# Minibinder variants against a bacterial SCP2 domain-containing protein

Target sequence: MLVFTKEWIEALAASLRENEKYQKSAKGFNSTFQFVVESVPKKGVTKTKSCGLKTPECEETWEGIKTGADFTMTASYETYYKICTGKMNAIVAMTTRKAKVKGNMVKLLKYTSATNNFVEAIQQLPNEFEGDFADM

Starting binder sequence: MKSKKSKKEKEEERQKLFNKFLLKLWKKNQEKEQSEEEEEEIEKVFNKVEDAPPEVIKEIAKEFGIDLDQ

A model of the two together, with the target as the first chain:
């Protein structure tokens, strides 16, 4: 299933609801988190994507932009590809401006175990990528 | 007198220092963009501190220009 689609964010949320390790590490986070995925036209990804979820409950998901989300992470499709395939650490990306986060960073950086478990859950999905990233 | 620290207490101290390191690293990196070489160095430092004992975290952070005693 293609990453950052409606189907993808719904599948991720379902997986996270049943992920005991994630639920334990994310306890108390209780935030809306959305992903803005910038195009990389030179590599065949011509459209910006966005989606998000309210976590750790993971019963609310959306496609597009939710006004007033607690956290909005913006990065290129290439950066997200590297994170989703284990080639780049998400926490490093967030601290080095590869992934720009709007929101309370003091709160977010207290949830590094939850962040790692979240990314691990993504990596266990049947992720499909588009453009030049489809067969990399 | 302070009692002997348990494994759980040592891990909690480690986590607090690690979180402090991350916040200071993030603040430092917001001041300007990093070169590709600087980003690679940051990732290496992160990998060294991620599972390190508290005293090692402080030492590595200090060598990287981040003082965790403040």
């Amino acid at each position: 299933m293609l990453v950052f689609t409606k189907e993808w964010i719904e599948a991720l949320a379902a997986s996270l609801r049943e992920n005991e390790k994630y639920q334990k590490s994310a306890k108390g986070f209780n935030s809306t988190f959305q992903f803005v995925v910038e195009s990389v036209p030179k590599k065949g990804v011509t459209k910006t994507k966005s989606c998000g979820l309210k976590t750790p409950e993971c019963e609310e998901t959306w496609e597009g932009i939710k006004t007033g989300a607690d956290f909005t992470m913006t990065a290129s499709y290439e950066t997200y590809y590297k994170i989703c395939t284990g080639k780049m650490n998400a926490i490093v990306a967030m601290t080095t401006r590869k992934a720009k986060v709007k929101g309370n960073m003091v709160k977010l950086l207290k949830y590094t175990s939850a962040t790692n478990n979240f990314v691990e859950a993504i990596q266990q999905l049947p992720n499909e990528f588009e453009g030049d990233f489809a067969d990399m | 007198m302070k009692s002997k620290k348990s494994k759980k207490e040592k891990e909690e101290e480690r986590q607090k220092l690690f979180n402090k390191f991350l916040l200071k690293l993030w603040k430092k990196n917001q001041e300007k963009e990093q070169s590709e070489e600087e980003e690679e160095e940051i990732e290496k430092v992160f990998n060294k501190v991620e599972d390190a004992p508290p005293e090692v975290i402080k030492e590595i952070a200090k060598e990287f220009g981040i003082d965790l005693d403040q």

Every structure and binding outcome described here came from computation rather than measurement.

## 1. F46Y

The F46Y variant was predicted to bind more strongly than the starting binder, and it became the working design. In the binder's second helix, F46 had rested against the target's N89, I91 and V92. Tyrosine kept the two hydrophobic partners, I91 and V92, but no longer lay against N89 in this model. Its hydroxyl might suit the edge of a greasy patch, where a ring can meet both protein and water. No new hydrogen bond to the target appeared, however, so the contacts left the gain unexplained.

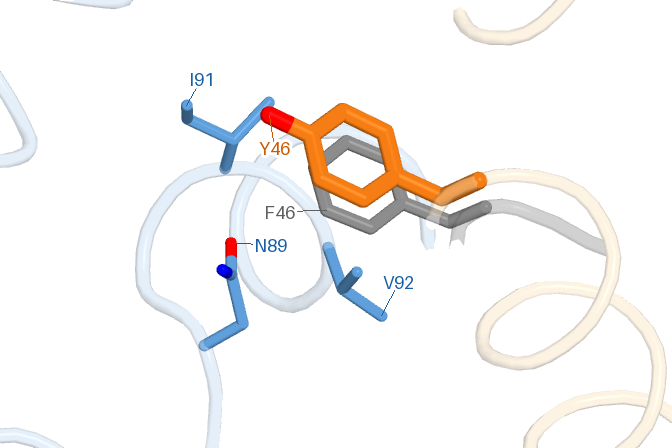
F46Y beside the target's N89, I91 and V92, with the old side chain in gray, the new one in orange and target residues in blue. Throughout, dashed lines are the polar contacts of just the one model drawn; the text counts only contacts that most of the models share.

## 2. W26Y

Relative to the working design, W26Y probably bound about the same, and it was not kept. W26, in the binder's first helix, lay against the target's T95, M105 and L109, and tyrosine reached all of them too. A smaller aromatic side chain therefore seemed able to cover this largely nonpolar surface. A salt bridge between the binder's E33 and the target's R97 disappeared without an evident net cost.

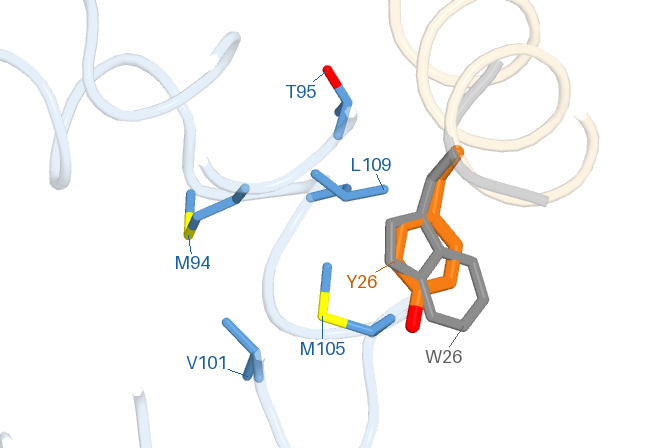
W26Y with the target's M94, T95, V101, M105 and L109.

## 3. F18D + N29F

With F18D + N29F in place, the binder was modelled as binding far worse, and both edits were dropped. In the first helix, F18 had packed against the target's T112, while N29 had touched the target's T95 and hydrogen-bonded to its backbone. The variant could not be placed reliably on the target, so its new contacts were unknown. Aspartate exchanged a broad nonpolar ring for a small charged group, and phenylalanine could not supply the hydrogen bond. Either change might have caused the loss.

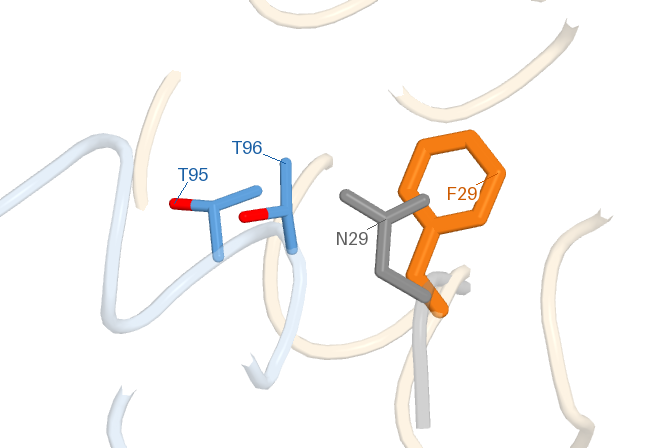
N29F with the target's T95 and T96.

## 4. Q30A + Q34P

Q30A + Q34P was expected to raise affinity, and both edits entered the working design. Q30, in the first helix, had only grazed the target's M94, T95 and R97, whereas alanine sat against R97. In the loop between the binder's helices, P34 kept the contact Q34 had made with the target's T96.

The neighbouring residues shifted too. The binder's W26 gained packing and a backbone hydrogen bond with the target's R97, and the binder's L22 reached the target's T95. Meanwhile, the binder's N29 lost its packing on T95, and E33 lost its salt bridge to R97. Alanine may have let the helix settle closer, or proline may have stiffened the loop, but neither edit was tested alone.

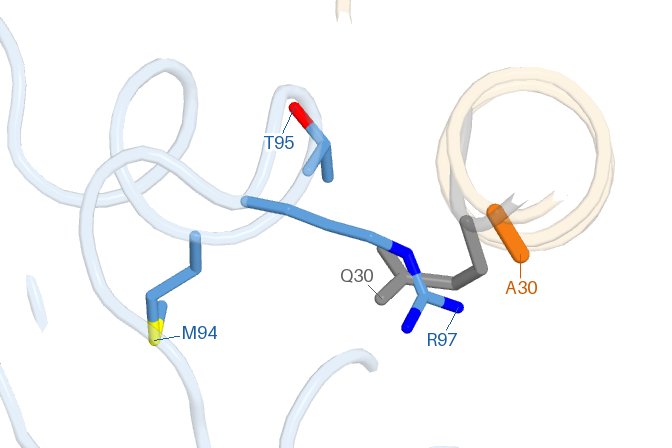
Q30A with the target's M94, T95 and R97.

## 5. N19F

Carrying N19F, the binder was computed to engage the target more readily, and the edit was carried forward. N19, in the first helix, had made only glancing contact with the target's L109 and K110. Phenylalanine packed against both and extended to V106 on the same target helix. Lysine has a long hydrocarbon stem beneath its charged tip, so K110 offered a packing surface alongside the valine and leucine. The gain plausibly came from reaching a surface that the short asparagine had left mostly uncovered.

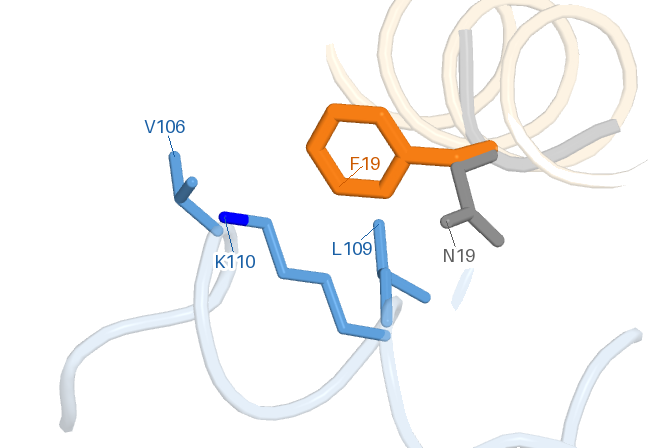
N19F with the target's V106, L109 and K110.

## 6. L23F + L25F

The L23F + L25F variant was predicted to bind far more weakly than the working design and was set aside. Both leucines belonged to the binder's first helix, with L23 against the target's V106 and L109, and L25 against its T95. No dependable bound arrangement emerged for the variant. Although phenylalanine preserved the hydrophobic character, its larger, rigid ring may have crowded a site that leucine already filled. The result did not show which position was responsible.

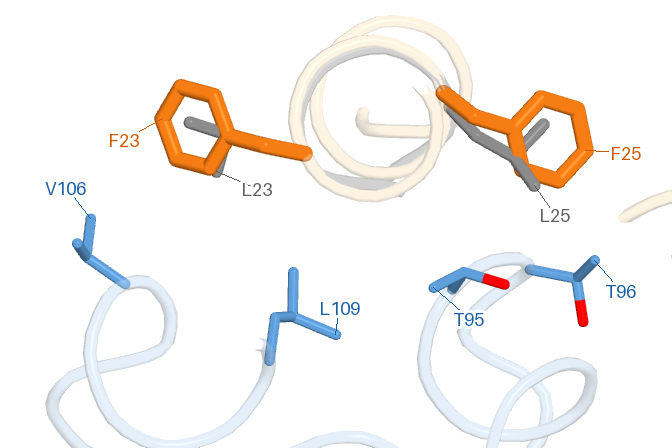
L23F + L25F with the target's T95, T96, V106 and L109.

## 7. A30E

Compared with the working design, A30E probably bound equally well, so alanine stayed. By this stage the binder's A30 only brushed the target's R97. Glutamate packed against that arginine and formed a salt bridge with it, yet the added interaction brought no predicted benefit. Exposed charge pairs often yield little, because both partners give up contact with water and some freedom of movement, and that may have applied here.

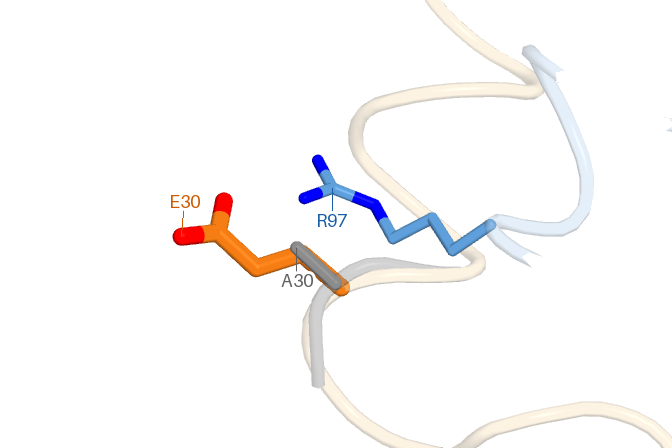
A30E with the target's R97.

## 8. A30H

With A30H in place, the binder plausibly bound the target worse, and the edit was discarded. Histidine, like alanine, made only marginal contact with the target's R97, and the losses appeared elsewhere. The binder's W26 gave up both its packing and its backbone hydrogen bond with R97, while the binder's L22 came away from the target's T95. These were the contacts that had arrived with Q30A + Q34P. Since glutamate had been tolerated, size alone seemed a poor explanation. The rigid ring may have disturbed the local fit without offering a favorable charge in return.

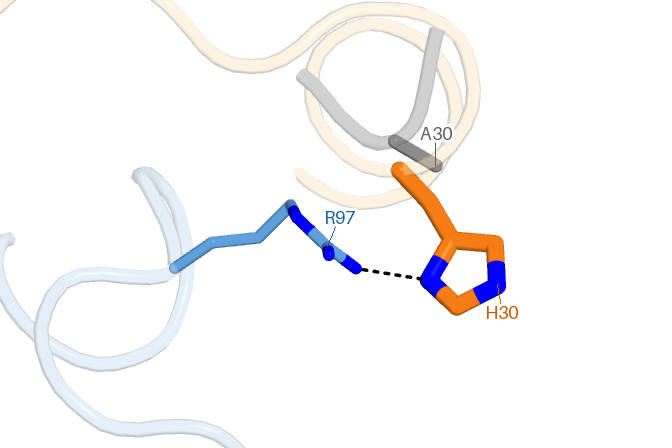
A30H with the target's R97.

## 9. L25M + N29D

L25M + N29D was expected to lower affinity sharply, and the working design stayed as it was. At binder position 25, methionine still lay against the target's T95. At position 29, aspartate lost asparagine's hydrogen bond to the T95 backbone and its packing on T96, remaining only loosely near the target's T95, T96 and R97. The binder's L22 and E43 also lost their respective contacts with the target's T95 and V92.

Asparagine can donate a hydrogen bond to a backbone carbonyl, whereas charged aspartate cannot. That difference offered a plausible explanation, although a contribution from methionine could not be excluded.

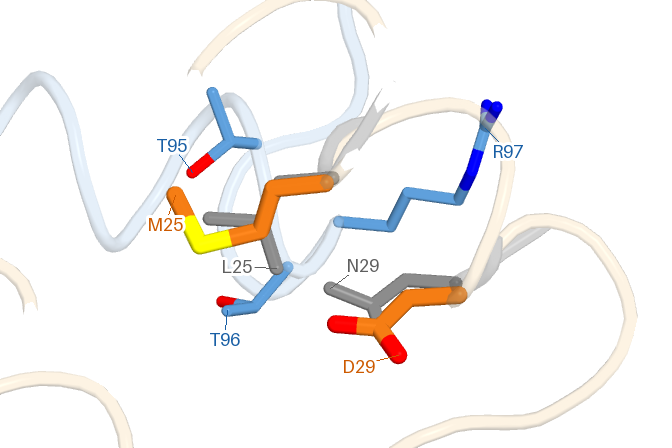
L25M + N29D with the target's T95, T96 and R97.

## 10. F19R + E39M

With F19R + E39M, the binder was modelled as engaging the target much as before, and neither edit was retained. Arginine at binder position 19 kept the packing on the target's K110, despite their like charges, but let go of V106 and L109. In the second helix, M39 touched the target's T96 and K98 just as E39 had. The outcome suggested that neither the ring at 19 nor the negative charge at 39 was essential, though opposing effects could have cancelled.

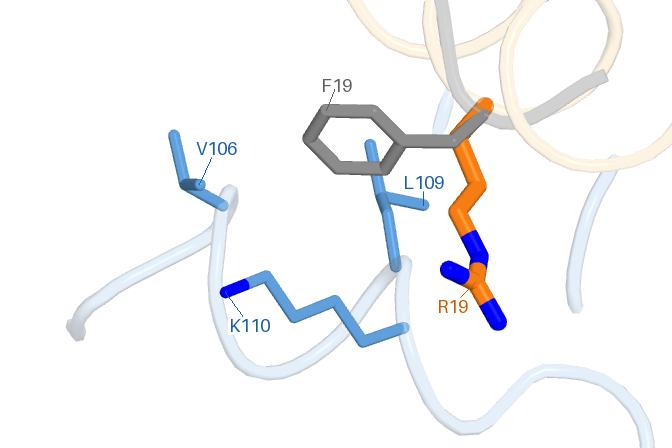
F19R with the target's V106, L109 and K110.

## 11. F19Q

The F19Q variant was predicted to bind on par with the working design, which kept its phenylalanine. Glutamine packed against the target's K110 and lost the contacts with V106 and L109. As a lone edit, it gave clearer evidence that the binder did not need those hydrophobic contacts at position 19. Glutamine is just one methylene longer than the original asparagine, which suggested that reaching K110 mattered more than aromatic character.

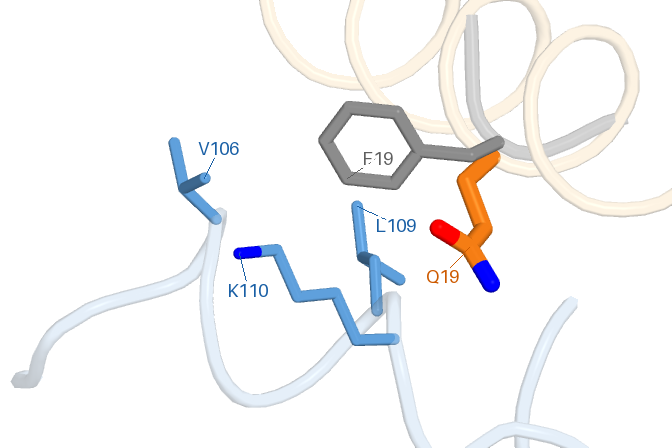
F19Q with the target's V106, L109 and K110.

## 12. N29V + E50K

Relative to the working design, N29V + E50K probably bound far worse, and the pair was rejected. Valine at binder position 29 could not make the side-chain hydrogen bond to the target's T95 backbone, and it only skimmed T95, T96 and R97. In the second helix, E50 had hydrogen-bonded to the target's N116, but lysine found no lasting partner on the target. The binder also lost L22's packing on the target's T95 and E33's salt bridge with the target's K100. Each edit removed a hydrogen bond in a different part of the interface, so the cost could not be assigned to one.

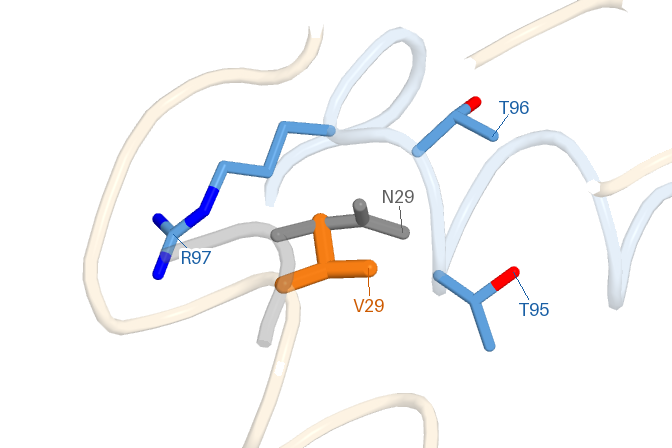
N29V with the target's T95, T96 and R97.

## 13. F19L

With F19L in place, the binder plausibly bound the target about as well, and the working design was unchanged. Leucine covered the target's L109 and K110 but fell short of V106. Phenylalanine, arginine, glutamine and leucine at binder position 19 had all packed against K110, which asparagine had hardly reached. That shared contact was the simplest reading of their similar predicted binding.

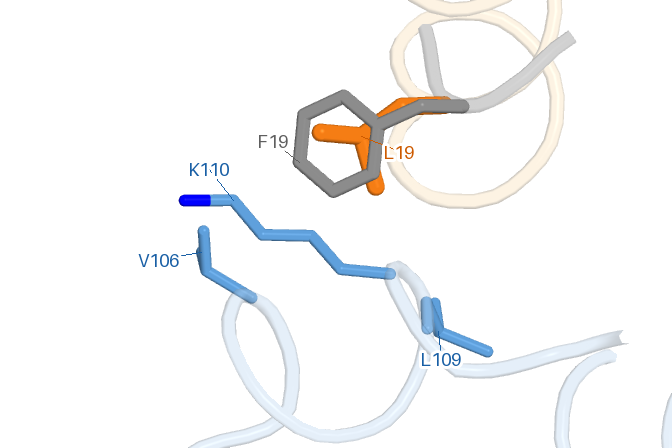
F19L with the target's V106, L109 and K110.

## 14. L25K

L25K was expected to reduce affinity greatly and was not adopted. The binder's L25 had packed against the target's T95, and with lysine there the complex had no trustworthy predicted arrangement. This edit isolated position 25 and showed that a modest-looking contact could belong to a sensitive residue. Leucine may have provided a close nonpolar fit against the threonine, or helped hold the binder's helices together. A flexible, charged side chain would serve either role poorly.

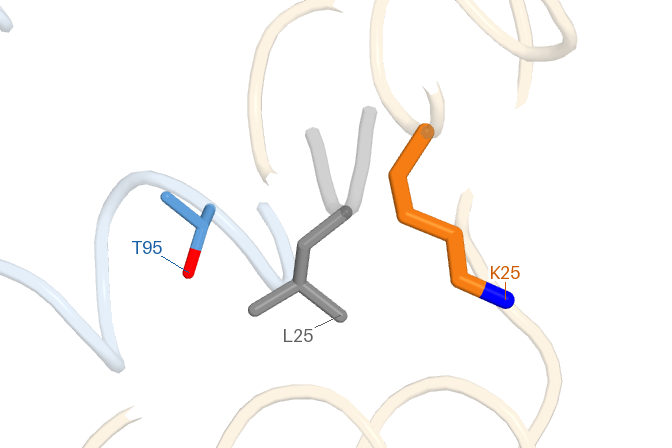
L25K with the target's T95.

## 15. K27R

Carrying K27R, the binder was computed to engage the target as before, and lysine was retained. K27, in the first helix, lay at the fringe of the interface near the target's R97. Arginine also came near the target's V106 but packed firmly against neither residue. The edit preserved the positive charge and added no substantial contact, consistent with the neutral outcome.

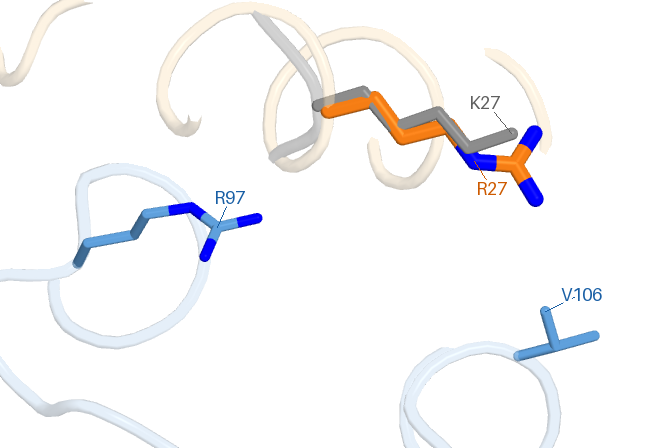
K27R with the target's R97 and V106.

## 16. S35T

The S35T variant was predicted to match the working design in binding and was not carried forward. Position 35 sat in the binder's connecting loop, where neither serine nor threonine made persistent contact with the target. The extra methyl group apparently had no target surface to cover.

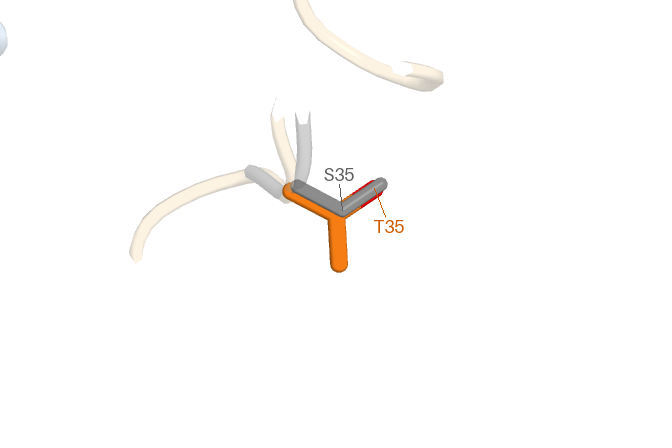
S35T, with no target residue close enough to be drawn.

## 17. L25S + W26E

Compared with the working design, L25S + W26E probably bound far worse, and both edits were abandoned. The binder's L25 and W26 had both rested on the target's T95. W26 had also packed against the target's R97 and M105 and made a backbone hydrogen bond with R97. The variant's position on the target was too uncertain for new contacts to be read. Replacing adjacent hydrophobic residues with a small polar one and an acidic one probably stripped away central packing. Because position 25 was sensitive by itself, the effect of W26E remained unresolved.

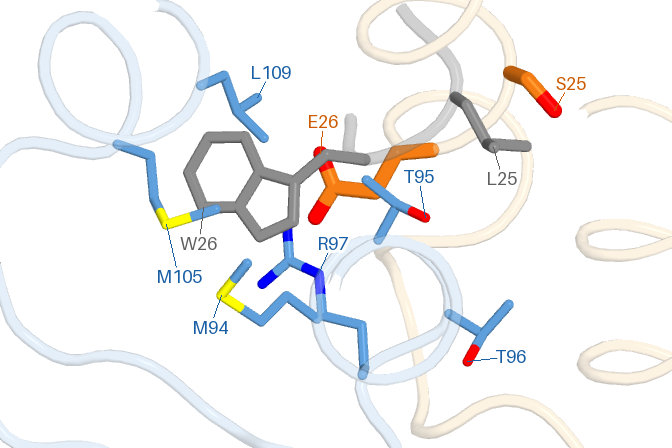
L25S + W26E laid onto the earlier design's pose, with the target's M94, T95, T96, R97, M105 and L109.

## 18. N29S + E39V

With N29S + E39V in place, the binder was predicted to bind the target better, and this variant became the working design. Serine at binder position 29 preserved the hydrogen bond to the target's T95 backbone and the packing on T96, and it added packing and a hydrogen bond with R97. A compact hydroxyl group, able to both donate and accept, seemed well suited to this spot.

In the second helix, V39 kept E39's contacts with the target's T96 and K98, while the binder's E43 gained packing on the target's M88 and N89. Serine showed the clearer local change, but the improvement could be credited only to the pair.

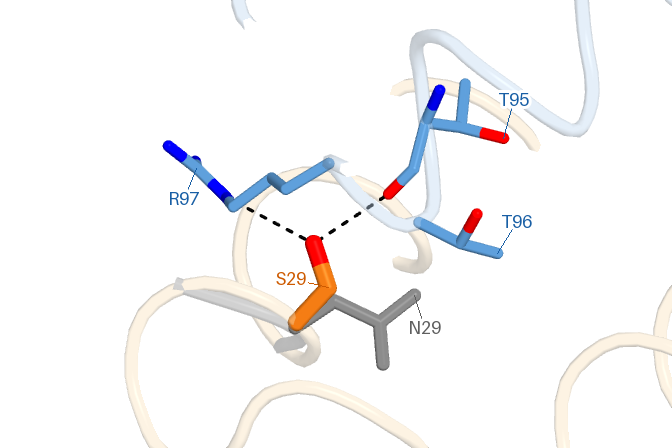
N29S with the target's T95, T96 and R97.

## The resulting design

The best design overall carried N19F + N29S + Q30A + Q34P + E39V + F46Y. It was predicted to bind far better than the starting binder, and its interface was modelled with confidence.

Final binder sequence: MKSKKSKKEKEEERQKLFFKFLLKLWKKSAEKEPSEEEVEEIEKVYNKVEDAPPEVIKEIAKEFGIDLDQ

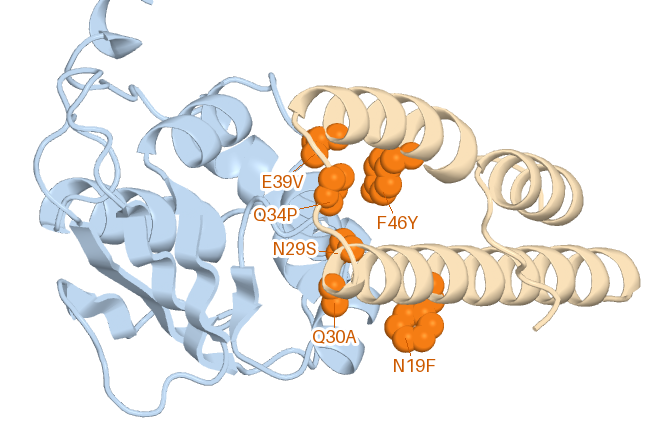
The whole final complex, with the target in pale blue, the binder in pale orange and side chains that differ from the start as orange spheres.

## What the predictions favored against this target

The predictions favored close nonpolar packing around the target's T95, which the binder's L22, L25 and W26 all contacted. L22 also covered the target's I91 and L109, and W26 its R97 and M105. Every variant that replaced L25 was predicted to bind far worse, although only lysine was tried alone. Position 26 accepted either tryptophan or tyrosine.

Beside this patch, the models favored a small hydrogen-bond donor at binder position 29, serine or asparagine, directed at the target's T95 backbone. Variants with phenylalanine, aspartate or valine there all fared much worse, each alongside another edit. Position 30 accepted alanine or glutamate next to the target's R97, but histidine was disfavored. Position 19 seemed to need enough reach to pack against the target's K110, with considerable freedom in chemistry.

On the binder's second helix, tyrosine was preferred to phenylalanine at position 46, over the target's I91 and V92. The binder's P34, V39 and I42 covered the target's T96, while E43 hydrogen-bonded to the target's N89 backbone and E50 to its N116. Position 39 did not appear to need a charge.

The predictions argued for caution in changing the binder's F18, L23 or E50, since each was altered only within a pair that did badly. They offered no reward for an added salt bridge from position 30 to the target's R97, or for conservative edits at the peripheral positions 27 and 35.